# Mutating an antibody Fv against a Flavobacteriales DUF2007 domain-containing protein

The target, a DUF2007 domain-containing protein or one domain of it: MVSNWEIIYKTNNPNDSEIVKSVLKDNGIEVVFVNKMDSMNLHLTNSAFIELHVKPNDLVKARHLITKYSL

The starting Fv: VH: QVQLVQSGAEVKKPGASVKVSCKAFGYTFTDSFSHWVRQAPGQGLEWVGWILLKFGYTKYAQKFQGRVTMTRDTSISTAYMELSRLRSDDTAVYYCARESKLDDFQIIDVWGQGTMVTVSS VL: DIQMTQSPSSVSASVGDRVTIACRASQDIDGYVNWYQQRPGKAPQLLIYAASNLHSGVPSRFSGSGSGTDFTLTINSLQPEDFATYYCQQDYALPFTFGGGTKLEIK

Computed backbone of the complex, before any changes:
Amino acid sequence: MVSNWEIIYKTNNPNDSEIVKSVLKDNGIEVVFVNKMDSMNLHLTNSAFIELHVKPNDLVKARHLITKYSL
Amino acid sequence: QVQLVQSGAEVKKPGASVKVSCKAFGYTFTDSFSHWVRQAPGQGLEWVGWILLKFGYTKYAQKFQGRVTMTRDTSISTAYMELSRLRSDDTAVYYCARESKLDDFQIIDVWGQGTMVTVSS
Amino acid sequence: DIQMTQSPSSVSASVGDRVTIACRASQDIDGYVNWYQQRPGKAPQLLIYAASNLHSGVPSRFSGSGSGTDFTLTINSLQPEDFATYYCQQDYALPFTFGGGTKLEIK
């Protein structure tokens, strides 16, 4: 059984990612940080540097919480 | 057992600022959002904004953006709301409120007693 | 902003009566509606959360229903302590918004 994690939040601000992670975790949602900066080229575009991933079953609830609090 | 206690009534002149405090008892102060809601005399309830107590992070209703500041002091379990450039239509009871986790929901549940702020010339 | 339209604005009723209060959202908000009771001079108190869930300590004569845009609070067999103002509130999205209130008065 392979679990596919879904992106629910992207940011260049580590503080925003910690806030979102904390809100999701307080609601029983497991969150994984993915830091995109570890293979950075100097010509990087405007790509987000931090992604938050959740399990598919948590996607709807996680998106709702982000909307609810305008995170 | 869980309680929010607010600072006392204030009378202010137009153009002044007011800072209302909200002290929490029987809680781990930093576990949730602290909301501020106001009610003009004889009127309904209006959400002002929230502060996420753990981080000091805030969101305000657009109507108050630029005039309201919400802060907290975790060492004394107290949240604050400061409203600047007061005008007569800011006269209201200002409530602090906290969310509780009820089932899978975060719901505004615990309210302070309210603080009357009167703005008059 | 999500508008919450509450009706009636007031109702006059007797102890023992059944009262229904309506709340309509300007958009689909699923079941993200809460109901509060406010006695004169007091802070609001939570009655119903997420459309239909009775908050701890609230008498079973209170019930809530609805989803989407249309919600109701029902009070069966009114008691003297139920004469207060009632507000619906959405917490689907910021800014959180309240209905205009329903004042329940003794006939």

The site was mostly helical. One target stretch ran from D16 to N27, and another from K61 to Y69, continuing into a loop at S70. Antibody residues are labelled heavy-chain or light-chain, and numbering is sequential along each chain rather than by an antibody scheme. All structures and binding effects here came from computation, not measurement.

## The heavy chain beside target D26, K61 and S70

The first design combined heavy-chain K101→F + D104→T in CDR-H3. Heavy-chain K101 had hydrogen-bonded to the backbone of target D26, and heavy-chain D104 had formed a salt bridge with target K61. Predicted affinity turned out essentially unchanged, so the starting Fv remained the current lead. The phenylalanine rested against target D26 and N27, while the threonine only grazed N27 and K61. New packing may have offset the lost polar bonds, or those bonds may have contributed little.

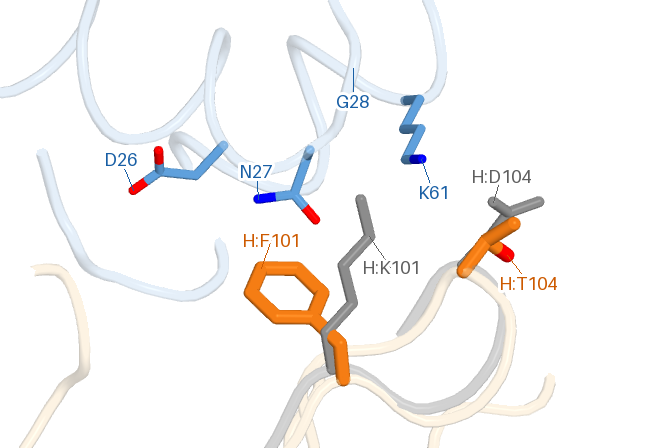
Heavy-chain K101→F + D104→T near target D26, N27 and K61, with old side chains in gray, new ones in orange and target residues in blue. Each close-up shows one of several predicted models, with close polar atoms joined by dashes; the description keeps to bonds found in a majority of the models.

Heavy-chain K59→F changed a CDR-H2 lysine that lay against target S70 and hydrogen-bonded to its backbone. In terms of predicted binding, this made the Fv far inferior to the current lead, and it was dropped. The phenylalanine could not be placed reliably. Its side chain cannot donate the lysine's hydrogen bond, which may account for some of the loss.

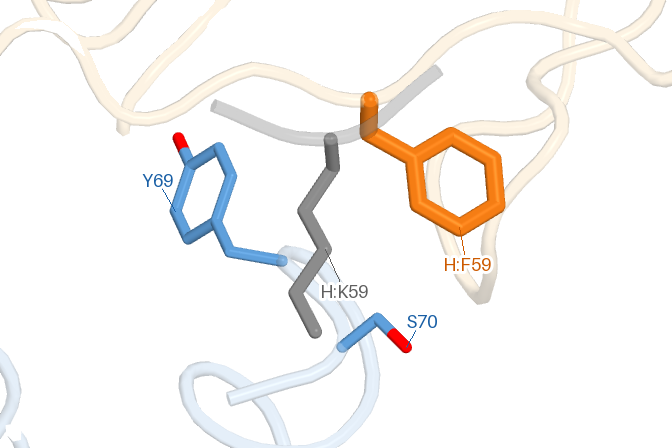
Heavy-chain K59→F beside target Y69 and S70.

## The CDR3 loops around target H64 and K68

Light-chain Y92→R + F96→G replaced two CDR-L3 aromatics, which had leaned on target H64 and K68, respectively. The variant's modelled binding paralleled that of the current lead, and neither mutation was kept. The arginine hydrogen-bonded to target H64, and the glycine made no lasting contact. Either both rings were dispensable or the new bond compensated for them.

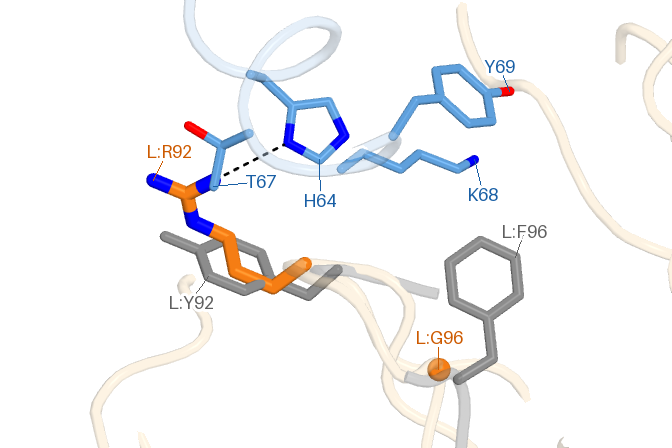
Light-chain Y92→R + F96→G with target H64, T67, K68 and Y69.

Heavy-chain Q106→N shortened a CDR-H3 residue whose backbone hydrogen-bonded to target K68. Against the target, this form was predicted to perform better, and it became the current lead. The asparagine kept the backbone bond and added a hydrogen bond to target N27. Both side chains end in an amide, so removing one methylene probably put that group at a more suitable distance.

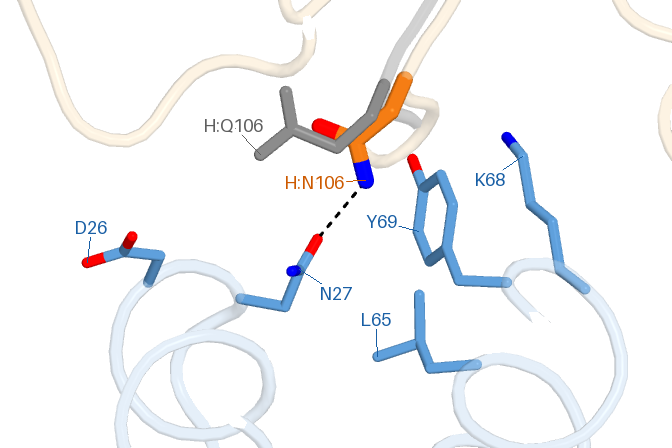
Heavy-chain Q106→N among target D26, N27, L65, K68 and Y69.

## The rim near target D26 and H64

Next came heavy-chain D31→L + light-chain Y32→T. The CDR-H1 aspartate had brushed target D26, and the CDR-L1 tyrosine had packed against target H64. Computed affinity came out about the same, leaving the current lead in place. The leucine still only brushed D26, and the threonine made slight contact with H64, suggesting that neither original side chain supplied much.

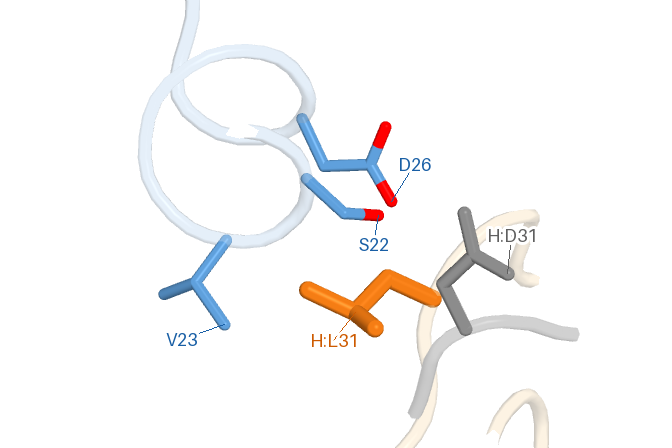
Heavy-chain D31→L near target S22, V23 and D26.

Light-chain Y32→A + Y92→F changed the same tyrosine on target H64, along with one that, in the current lead, only skimmed target T67 and K68. For expected binding, the pair left the Fv on par with the current lead and was not retained. The alanine had no stable contact, and the phenylalanine skimmed K68. Elsewhere, heavy-chain F33 lost its packing with target V23, as did light-chain L94 with target S70, at no apparent net cost.

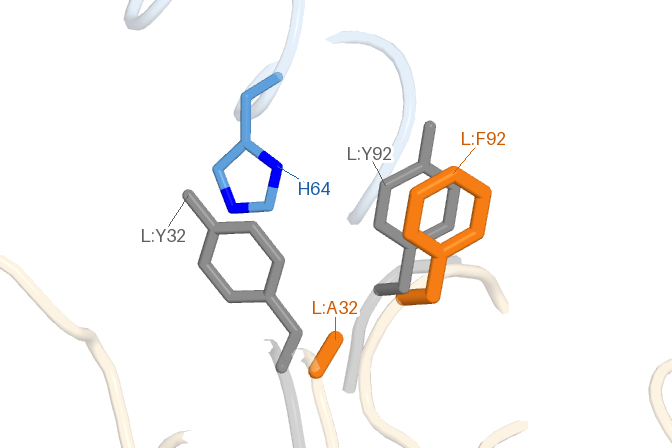
Light-chain Y32→A + Y92→F with target H64.

Light-chain Y32→W put a larger ring in place of the tyrosine against target H64. This variant's predicted binding matched that of the current lead, so the tyrosine stayed. Tryptophan rested on the same histidine. With small and large replacements giving similar results, the position appeared to be permissive.

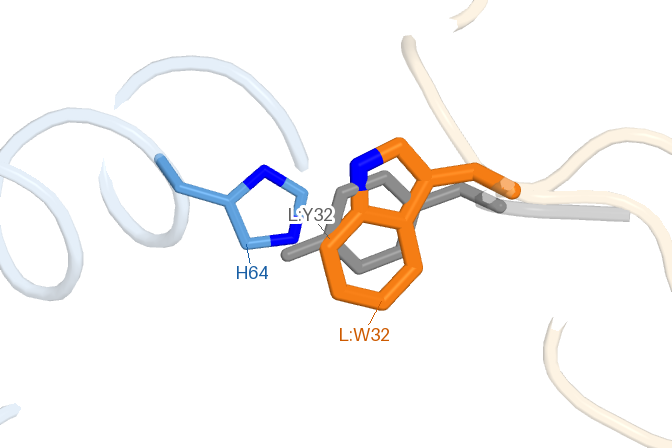
Light-chain Y32→W beside target H64.

## In and around CDR-H1 and CDR-H2

Heavy-chain L53→P altered a CDR-H2 residue with no persistent target contact. The proline form performed on a par with the current lead in the predictions and was set aside. Proline did not engage the target either, and the loop apparently tolerated its more restricted backbone.

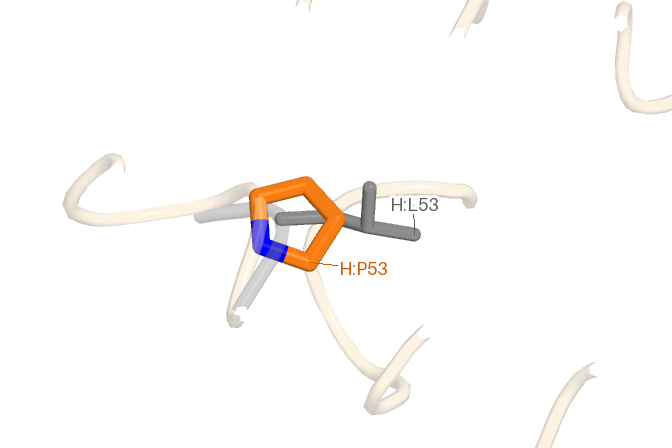
Heavy-chain L53→P, with no target residue close enough to be drawn.

In heavy-chain F33→W + K59→H, the CDR-H1 phenylalanine had sat against target V23 and Y69, and the lysine was the one bonded to the backbone of target S70. Predicted affinity turned out much lower, and both mutations were discarded. Tryptophan retained the V23 and Y69 contacts, while histidine touched S70 without the hydrogen bond. Heavy-chain F55 also lost its packing with target E18, although the backbone of light-chain Y92 gained a hydrogen bond to target H64. The earlier heavy-chain K59→F result makes the missing lysine a likely cause, but the bulkier tryptophan may have contributed.

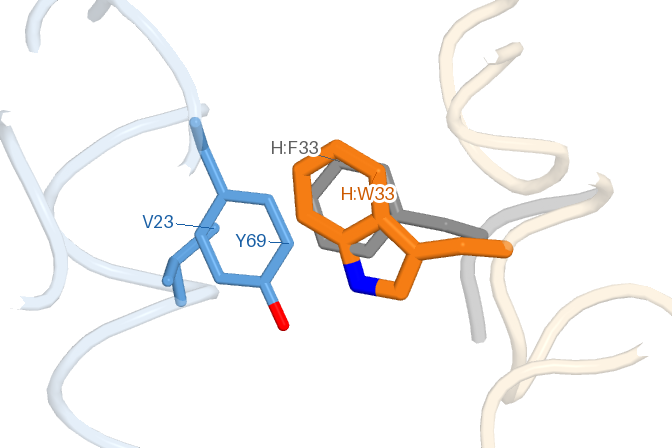
Heavy-chain F33→W with target V23 and Y69.

Heavy-chain L52→D + light-chain G31→I changed a CDR-H2 leucine that lightly touched target I19 and V23, and a CDR-L1 glycine with no regular target contact. In modelled binding, the pair made the Fv inferior to the current lead and was rejected. The aspartate packed against target I19, the isoleucine found no steady partner, and light-chain L94 lost its packing with target S70. A charge beside a hydrophobic patch may be costly because it must shed water, though replacing glycine could also have strained the light-chain loop.

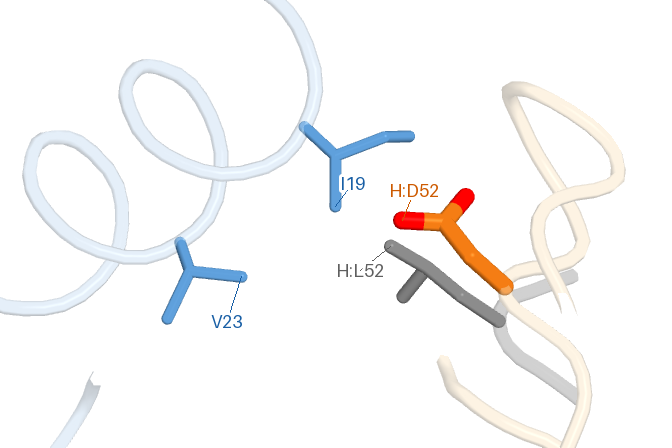
Heavy-chain L52→D beside target I19 and V23.

Heavy-chain D31→E lengthened the acidic side chain that brushed target D26. The variant's computed binding was level with that of the current lead, which stayed as it was. Glutamate made the same glancing contact as aspartate and leucine, so the position was probably too peripheral to matter much.

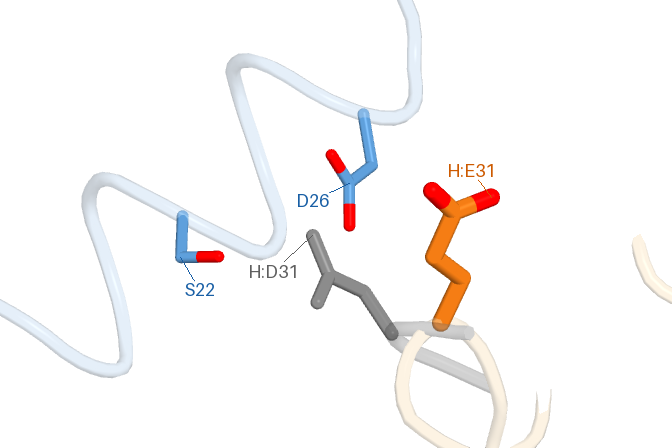
Heavy-chain D31→E near target S22 and D26.

Heavy-chain S34→L + light-chain I29→V changed residues in CDR-H1 and CDR-L1, neither in steady contact with the target. This form was predicted to perform better, and both mutations entered the current lead. The new residues made no steady target contacts either, so contacts do not explain the gain. A change in how the loops were supported is one possibility.

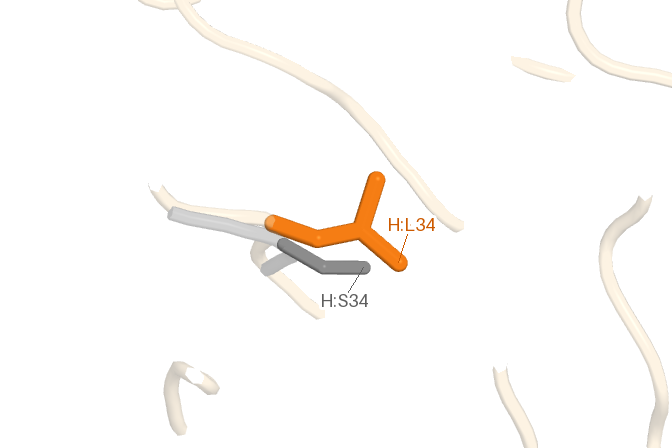
Heavy-chain S34→L, with no target residue near enough to show.

## CDR-H3 at target N27 and Y69

Heavy-chain E99→M + N106→Q replaced a glutamate that packed against and hydrogen-bonded to target Y69, together with the asparagine bonded to target N27 and K68. Modelled affinity came out far lower, and the current lead stood. Methionine only grazed Y69, and glutamine made faint contacts with target D26, N27, K68 and Y69. Heavy-chain K101 also lost its bond to the backbone of target D26.

Light-chain Y92 gained packing and a backbone hydrogen bond with target H64, and light-chain L94 bonded to target K68 backbone to backbone, but these evidently did not compensate. Glutamine had already fared worse than asparagine at this position, so it probably explained part of the drop. Losing the glutamate's bond to Y69 plausibly added to it.

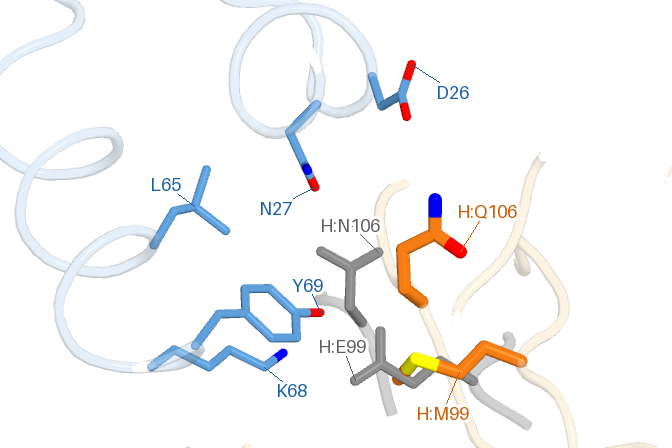
Heavy-chain E99→M + N106→Q among target D26, N27, L65, K68 and Y69.

## CDR-H2 at target I19, and the light-chain periphery

Heavy-chain Y57→K replaced a CDR-H2 tyrosine that lay against target I19. In terms of predicted binding, it made the Fv superior, and this design became the current lead. The lysine preserved the I19 packing and formed a salt bridge with target D16, while heavy-chain W50 gained a hydrogen bond to the backbone of target Y69. Lysine probably suited the spot because its hydrocarbon stem could cover the isoleucine while its charged tip reached the aspartate, a helical turn away.

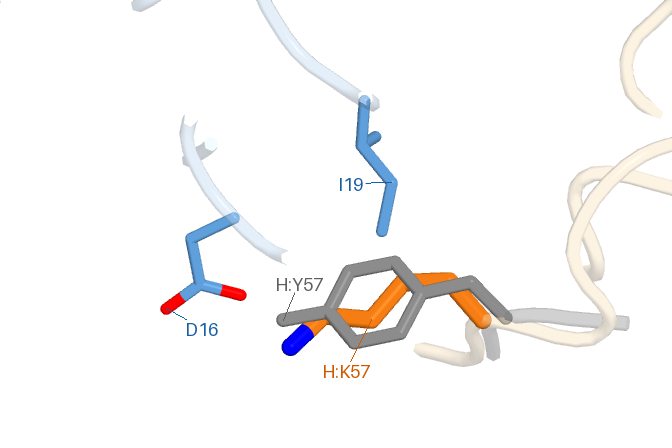
Heavy-chain Y57→K with target D16 and I19.

Light-chain V29→I + S52→D restored the CDR-L1 isoleucine and put an acid in CDR-L2, at positions with no consistent target contact. The variant's expected binding paralleled that of the current lead, and it was not adopted. Neither new residue engaged the target. The result hints that heavy-chain S34→L mattered more than light-chain I29→V in their earlier pairing, though neither was tested alone.

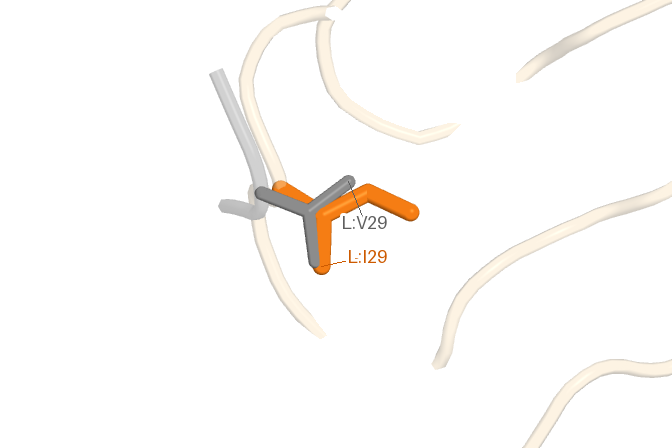
Light-chain V29→I, with no target residue within drawing range.

## The interface as a whole

The best design carried heavy-chain S34→L + Y57→K + Q106→N and light-chain I29→V. It was predicted to bind far better than the starting Fv, and its interface was modelled with confidence.

Its sequence: VH: QVQLVQSGAEVKKPGASVKVSCKAFGYTFTDSFLHWVRQAPGQGLEWVGWILLKFGKTKYAQKFQGRVTMTRDTSISTAYMELSRLRSDDTAVYYCARESKLDDFNIIDVWGQGTMVTVSS VL: DIQMTQSPSSVSASVGDRVTIACRASQDVDGYVNWYQQRPGKAPQLLIYAASNLHSGVPSRFSGSGSGTDFTLTINSLQPEDFATYYCQQDYALPFTFGGGTKLEIK

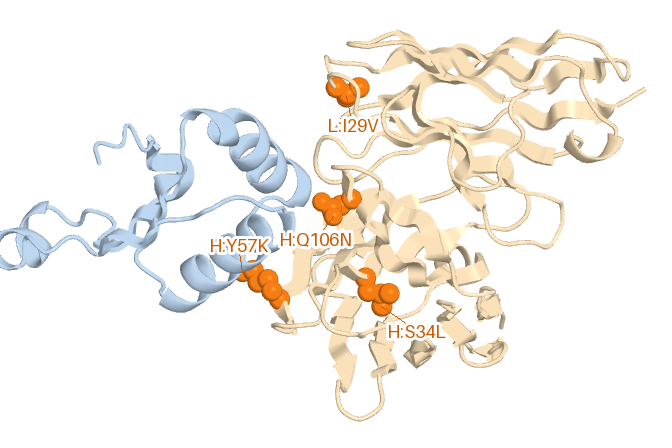
The final complex, with the target in pale blue, the Fv in pale orange and side chains that differ from the start as orange spheres.

The predictions favored aromatic packing surrounded by well-placed polar groups. Heavy-chain F33 covered target V23 and Y69, heavy-chain W50 met target Y69 and L71, and heavy-chain F55 lay along target E18, I19 and S22. Light-chain D91 paired with target K68. Of these antibody residues, only F33 was ever mutated, so their roles rest mainly on the modelled structure.

The clearest predicted preferences were on the heavy chain: lysine at 57 to span target I19 and D16, lysine at 59 for the backbone of target S70, and asparagine at 106 for target N27. Paired mutations gave more tentative support to heavy-chain E99 against target Y69, and to heavy-chain L34 away from the contacts. Heavy-chain 31 and 53 and light-chain 32 and 92 tolerated the replacements tried.

The predictions argued against a ring at heavy-chain 59, a longer amide at 106 and, less certainly, a nonpolar residue at 99 or an acid at 52 beside target I19 and V23.